Student: How does a binder grip a site that mixes exposed hydrophobic side chains with charges of both signs? The target is bacterial tRNA-specific adenosine deaminase.

Target sequence: MLENKDHQYMQEALKEAKKAAALGEVPIGAVIVYKDEIIARAHNLRETTQNALTHAESMAIQEACKKVGSWRLEETTLYVTLEPCPMCAGAILQSRIPRVVYGARDIKAGCVDSLYRLLNDARFNHECTVTEGVMAEECGQILTDFFKALRERKKAEKLARKQQSEK

Starting minibinder: GDDDDDDYDDDDAYDEAQFYLQIEWRRARRRRRGDGDGDPGAVAEWVDDLMDNFLEDEKDIAKEFKRNPDLLDELKERLKEVLERDL

The predicted pose of the binder on its target:
Amino acid sequence: MLENKDHQYMQEALKEAKKAAALGEVPIGAVIVYKDEIIARAHNLRETTQNALTHAESMAIQEACKKVGSWRLEETTLYVTLEPCPMCAGAILQSRIPRVVYGARDIKAGCVDSLYRLLNDARFNHECTVTEGVMAEECGQILTDFFKALRERKKAEKLARKQQSEK
Amino acid sequence: GDDDDDDYDDDDAYDEAQFYLQIEWRRARRRRRGDGDGDPGAVAEWVDDLMDNFLEDEKDIAKEFKRNPDLLDELKERLKEVLERDL
């Protein structure tokens, strides 16, 4: 029952990730659910905005707060395709989100289960229930595919410039 | 000149590798049906073998890590640490 809904909502976060990929952004997506309704959705826009703060989670949290008229997002669940970084883990704590579901693990910057466990450190005044690995392979695959496509595009551009300069 | 091929850099290679390797680990773990009560040394050998195979297949990624071998060592160590915790 809960697993079926988690899969459905992670699919929506993946749709957001695909929008980011179409913009040339690292494909990370997020949705926030309140009482079985999506009240916010966002995707990574760091390159588009040239702003270090425009992560899928942080923008989804801002949208949800605006929608409910409060900085407190009690009774919500955040679904995100990639394990939150330290900034977004902090935003989750500050917004009082009680439950977080994430897809792929980020060993480089993840602060939920990888480098730190910020959402389950009792020294903070808030803890979350965390569900790891929902659609983890799909969430990781879109990221691997994105970086491979970026690599191949840059190789092709470099070759084209070389061929033009040789004429 | 064309000196801006840093649009795909060693951080991008790190991310491509980490997500690929984690997918392969999840697939392999499902095949074994274990809860990971295995030897941490076995995880380390798996990561080393999987990384070597990946870099054999992806020569331009291997080139990025050759330019920054400390980053490759960091990726291997972090991946081993994370996956050993999953045991």

Tutor: It must cover the greasy patches and complement the charges around them. Initially, the binder's first helix runs along the target helix bearing Glu137, Phe147 and Arg151, while its fourth meets the target loop containing Arg105, Ile107 and Lys108. All structures and binding effects here come from computer prediction, not measurement.

Student: Taking that design as the parent, what if the binder has proline in place of Asp7, phenylalanine in place of Tyr8 and serine in place of Glu16?

Tutor: This mutant is predicted to impair binding. Glu16 lies against the target's Phe147 and Lys148 and pairs with Arg151; short, neutral serine loses that salt bridge, a plausible cost. Positions 7 and 8 also lose contact with the target's Lys154 and Leu150, respectively.

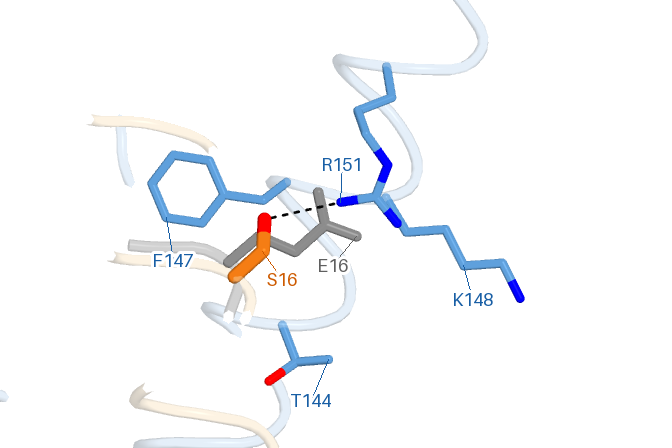
Serine (orange) in place of Glu16 (gray), with target residues including Phe147 and Arg151 in blue. Only one of the repeated predictions is pictured each time, with dashes for its possible hydrogen bonds; the text goes by what most predictions agree on, which may be fewer bonds.

Student: And histidine in place of Asp5, glutamine in place of Arg27 and phenylalanine in place of Glu58?

Tutor: Predicted binding is severely impaired, and no reliable complex emerges. The original residues form salt bridges with the target's Lys158, Glu137 and Arg151, respectively, so removing them together may cost too much.

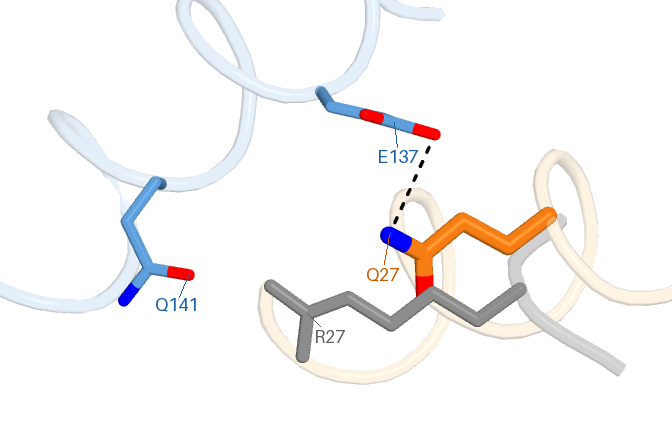
Glutamine in place of Arg27, near target Glu137 and Gln141.

Student: What about phenylalanine in place of Tyr8, tryptophan in place of Arg30 and methionine in place of Leu79?

Tutor: Little change is predicted. Phe8 still meets the target's Arg151, and hydrophobic Met79 still covers its Ile107. Trp30 gives up the salt bridge to target Glu137, which seems dispensable here.

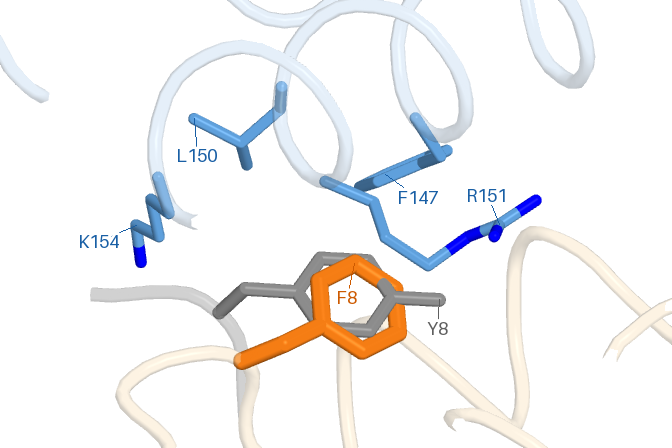
Phenylalanine in place of Tyr8, near target Leu150 and Arg151.

Student: Suppose we put phenylalanine in place of both Asp6 and Tyr14, and serine in place of Val82?

Tutor: That is predicted to improve binding, and it becomes the parent. On the binder's fourth helix, Val82 rests against the target's Arg105 and Ile107; serine's hydroxyl instead adds hydrogen bonding to Arg105. Phe14 keeps tyrosine's contacts with target Ile107 and Lys108, while Phe6 only grazes the target. No mutant separates their contributions.

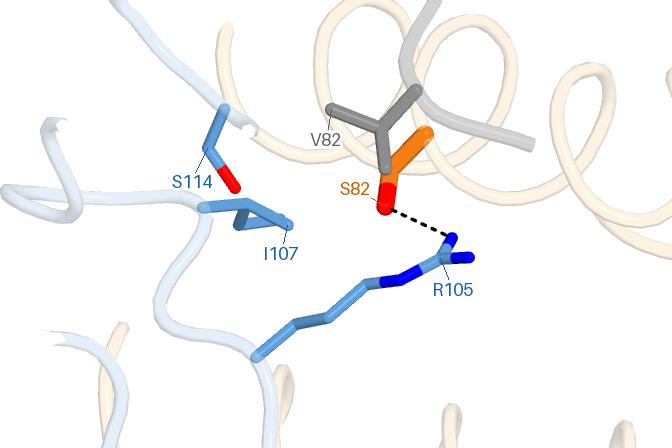
Serine in place of Val82, near target Arg105 and Ile107.

Student: How about lysine in place of Phe6, valine in place of Arg30 and glutamine in place of Leu83?

Tutor: The model predicts greatly impaired binding, with no dependable pose. Lys6 brings positive charge near the target's Lys154 and Arg161, and Val30 cannot pair with its Glu137. Leu83 hardly reaches the target, so might instead support the binder's fold.

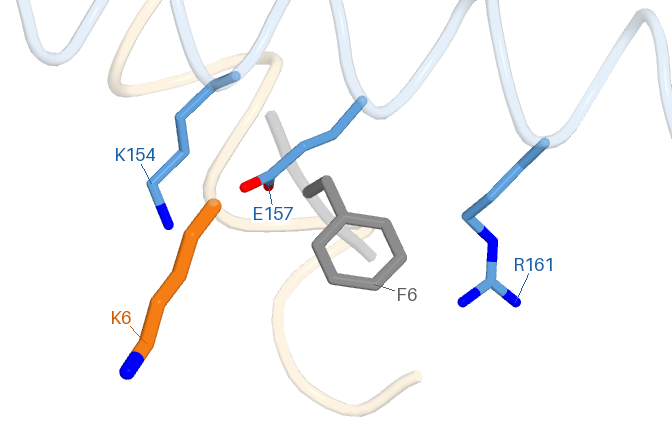
Lysine in place of Phe6, overlaid on the parent's pose near target Lys154 and Arg161.

Student: What of glycine in place of Phe14, leucine in place of Ile23 and arginine in place of Leu75?

Tutor: Together they are predicted to impair binding sharply. Glycine abandons the target's Ile107 and Lys108 and may loosen the first helix. Arg75 puts like charge beside that lysine, and Leu23 loses isoleucine's contact with target Gly140.

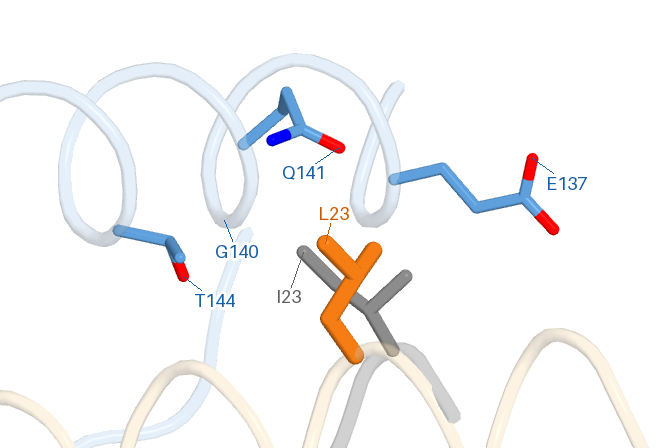
Leucine in place of Ile23, near target Glu137, Gly140 and Gln141.

Student: And valine in place of Ile23, leucine in place of Arg26 and lysine in place of Arg67?

Tutor: Binding is predicted to improve, making this the new parent. Val23 retains contact with the target's Gly140 and Gln141. Leu26 trades a salt bridge with target Glu132 for packing against Ala136, still touching Glu137, while Lys67 stays off the interface. Binder Phe19 gains contact with target Thr144, so perhaps the smaller side chains let the helices settle together.

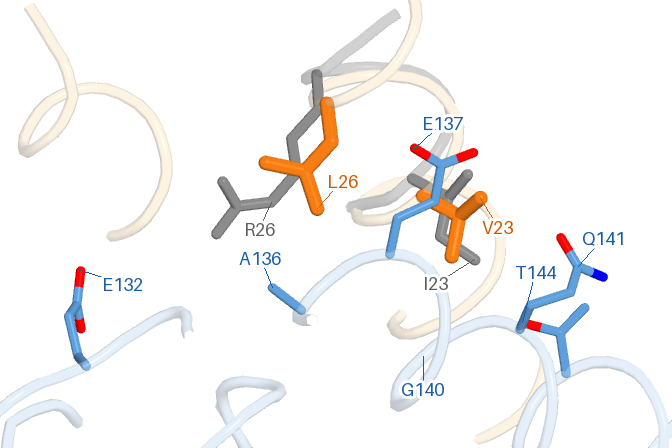
Valine in place of Ile23 and leucine in place of Arg26, near target Ala136, Glu137, Gly140 and Gln141.

Student: What happens with asparagine in place of Asp15, valine in place of Leu71 and methionine in place of Leu83?

Tutor: Predicted binding holds steady. Asn15 stays against the target's Phe147, shedding both a salt bridge to Lys108 and a like-charge encounter with Asp106; these may cancel. The other positions have little or no target contact.

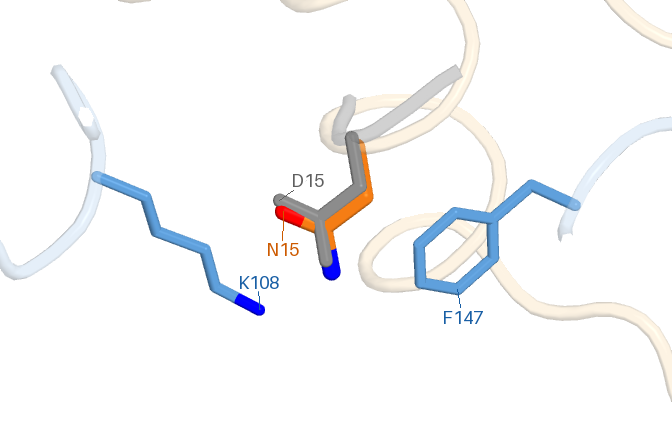
Asparagine in place of Asp15, near target Lys108 and Phe147.

Student: How do phenylalanine in place of Arg27, valine in place of Leu75 and lysine in place of Arg85 fare?

Tutor: They are predicted to impair binding badly. Phe27 loses arginine's polar links to the target's Glu137 and Gln141. Lys85 keeps a hydrogen bond to the backbone of target Asp113 but loses the Glu132 salt bridge and its packing, perhaps for want of arginine's broad, flat tip. Position 75 remains marginal.

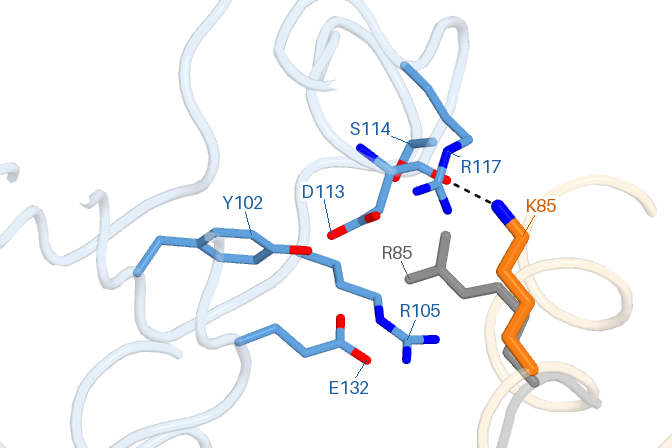
Lysine in place of Arg85, near target Arg105, Asp113 and Glu132.

Student: And arginine in place of Ala44, glutamate in place of Asp57 and valine in place of Ile61?

Tutor: No real difference is predicted. The first two make no lasting target contact, and Val61 leans on the target's Arg151 as isoleucine does.

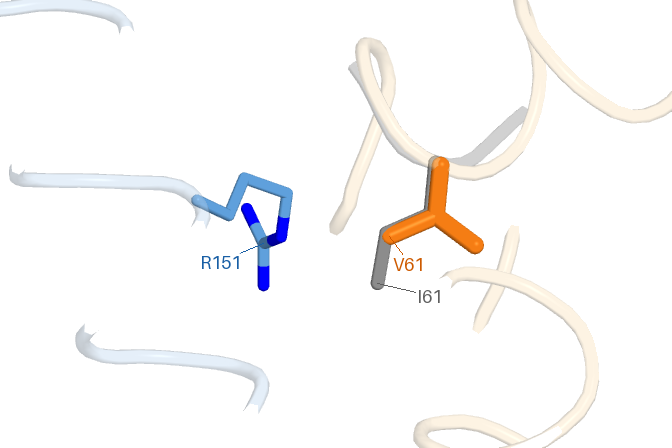
Valine in place of Ile61, beside target Arg151.

Student: What about aspartate in place of Phe6, tyrosine in place of Arg30 and glutamate in place of Leu79?

Tutor: Binding is predicted to be heavily impaired, leaving the pose uncertain. In this parent, Phe6 covers the target's Leu150 and Leu79 its Ile107, and charged groups probably suit neither patch. Tyr30 also forfeits the pairing with target Glu137, though tryptophan does so without evident harm.

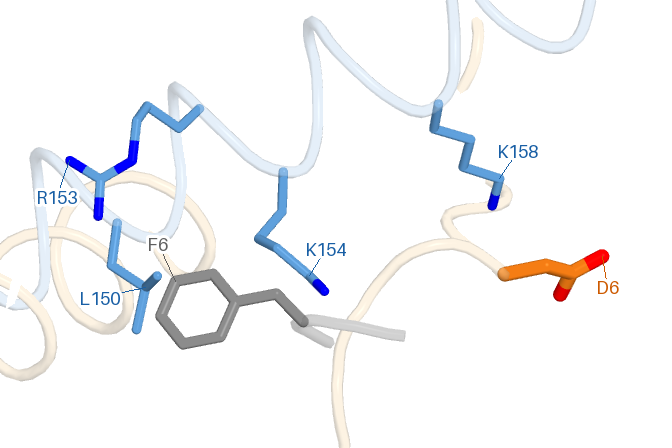
Aspartate in place of Phe6, overlaid on the parent's pose near target Leu150 and Lys154.

Student: Suppose we use glutamine in place of Asp5, tryptophan in place of Asp15 and lysine in place of Ser82?

Tutor: The prediction is impaired binding. Trp15 reaches the target's Leu82 and Phe147, but binder Phe19 loses Phe147, suggesting crowding. Lys82 exchanges hydrogen bonds with target Arg105 for contacts with Asp113 and Ser114. Position 5 has no stable contact either way.

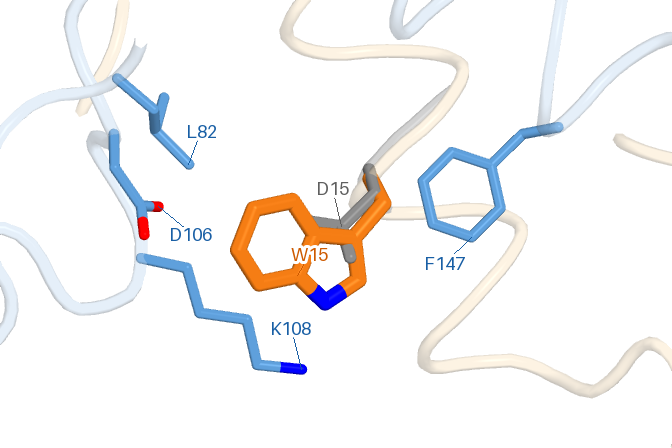
Tryptophan in place of Asp15, near target Leu82, Lys108 and Phe147.

Student: And glutamate in place of Asp7, asparagine in place of Asp15 and proline in place of Asp37?

Tutor: Predicted binding stays about level. Asn15 again keeps the target's Phe147, Glu7 only brushes its Lys154 as aspartate does, and Pro37 occupies a loop off the interface.

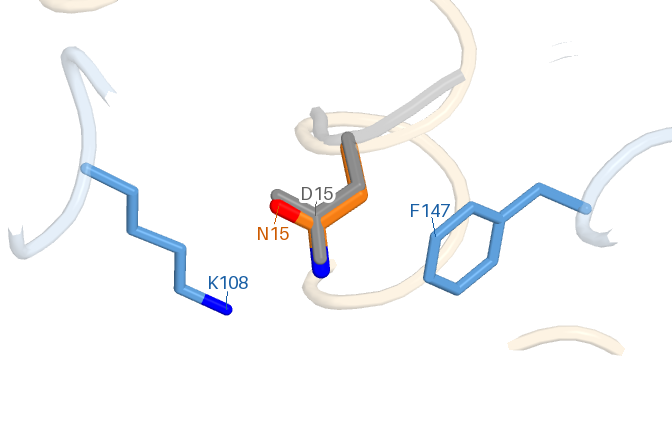
Asparagine in place of Asp15, beside target Phe147 and Lys108.

Student: What of histidine in place of Tyr8, phenylalanine in place of Val23 and valine in place of Leu26?

Tutor: This combination is predicted to impair binding greatly. His8 loses tyrosine's hold on the target's Leu150, Arg151 and Lys154. Phe23 leaves target Gly140, possibly too bulky for that spot, while shorter Val26 loses Ala136 and scarcely reaches Glu137.

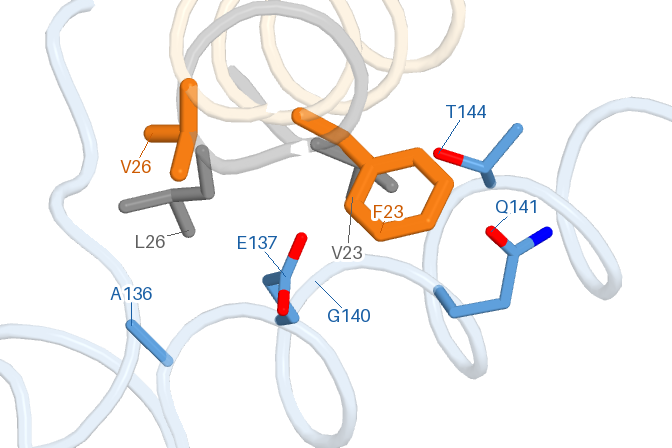
Phenylalanine in place of Val23 and valine in place of Leu26, near target Ala136, Glu137 and Gly140.

Student: How about glutamate in place of Asp7, lysine in place of Arg30 and valine in place of Ile61?

Tutor: Binding is predicted to be much the same. Lys30 preserves the salt bridge to the target's Glu137, and Val61 still touches its Arg151. Glu7 approaches like-charged target Glu157 with no apparent penalty.

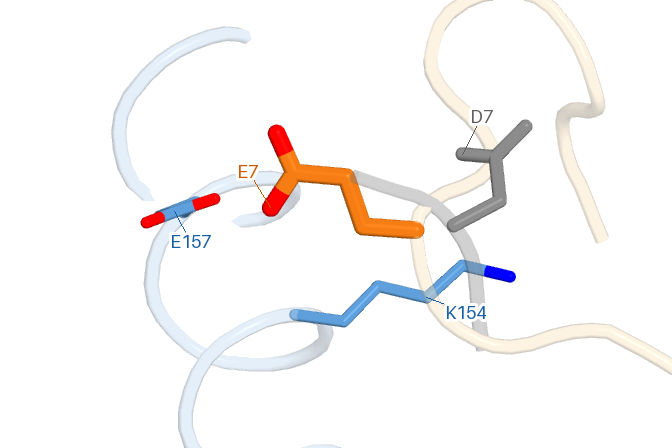
Glutamate in place of Asp7, near target Lys154 and Glu157.

Student: And asparagine in place of Asp15, lysine in place of Arg27 and valine in place of Ile61?

Tutor: Again, predicted binding barely moves. Asn15 and Val61 behave as before. Lys27 only skims the target's Glu137 and Gln141, so arginine's bonds there appear nonessential, although positive charge may still help.

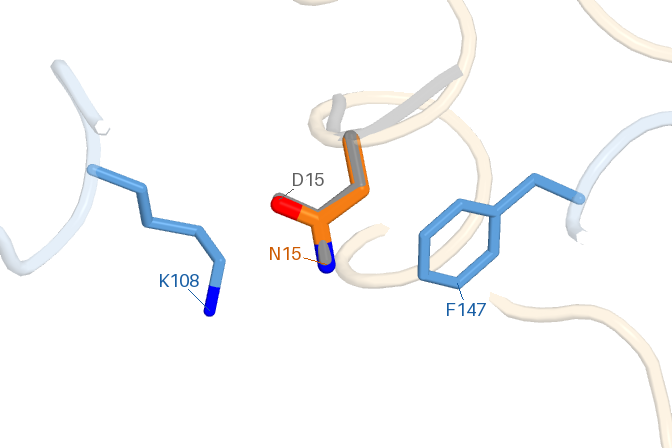
Asparagine in place of Asp15, with target Lys108 and Phe147.

Student: What about isoleucine in place of Val23, methionine in place of Glu58 and lysine in place of Leu79?

Tutor: A large impairment of binding is predicted, with no trustworthy pose. Isoleucine fits position 23 in earlier parents, so suspicion falls on Met58, which cannot pair with the target's Arg151, and Lys79, which brings charge to its Ile107.

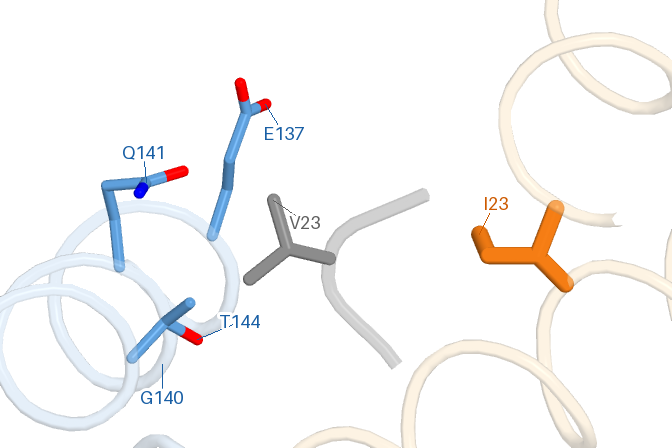
Isoleucine in place of Val23, overlaid on the parent's pose near target Gly140 and Gln141.

Student: Which design comes out best?

Tutor: The current parent, carrying Phe6, Phe14, Val23, Leu26, Lys67 and Ser82. Its interface is confidently modelled, and it is predicted to bind far better than the start.

Final sequence: GDDDDFDYDDDDAFDEAQFYLQVEWLRARRRRRGDGDGDPGAVAEWVDDLMDNFLEDEKDIAKEFKKNPDLLDELKERLKESLERDL

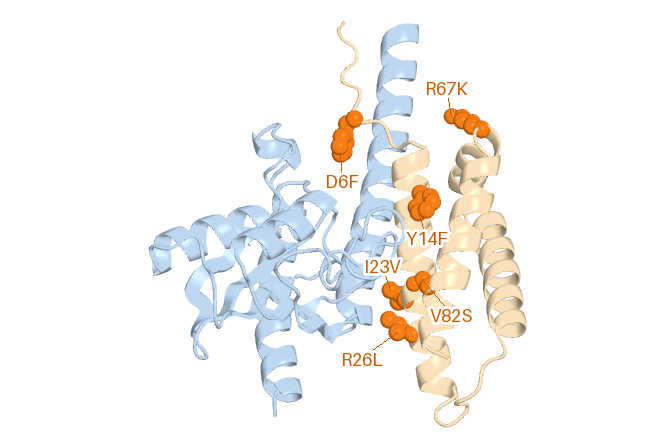
The whole final complex, with the target pale blue, the binder pale orange and side chains differing from the start as orange spheres.

Student: So what does this target want from a binder?

Tutor: The predictions favor hydrophobic cover with well-placed polar partners, though grouped substitutions leave individual roles inferred. Aromatics at binder positions 6 and 8 cover the target's Leu150 end of the site, and Phe19 meets its Leu82, Leu143 and Phe147. An aromatic at 14 and leucine or methionine at 79 cover target Ile107. Compact Val23 suits target Gly140, with Leu26 against Ala136.

Around these, the predictions favor binder Glu16, Glu58 and Asp60 facing target Arg151, a basic residue at 27 near Glu137, Ser82 bonding to Arg105, and Arg85 beside Asp113. Binder Gln18 and Gln22 hydrogen-bond to the same target loop, though neither is varied. Avoid charge at binder position 79, glycine at 14, large aromatics at 15 or 23, and stripping away the acids around the target's Arg151.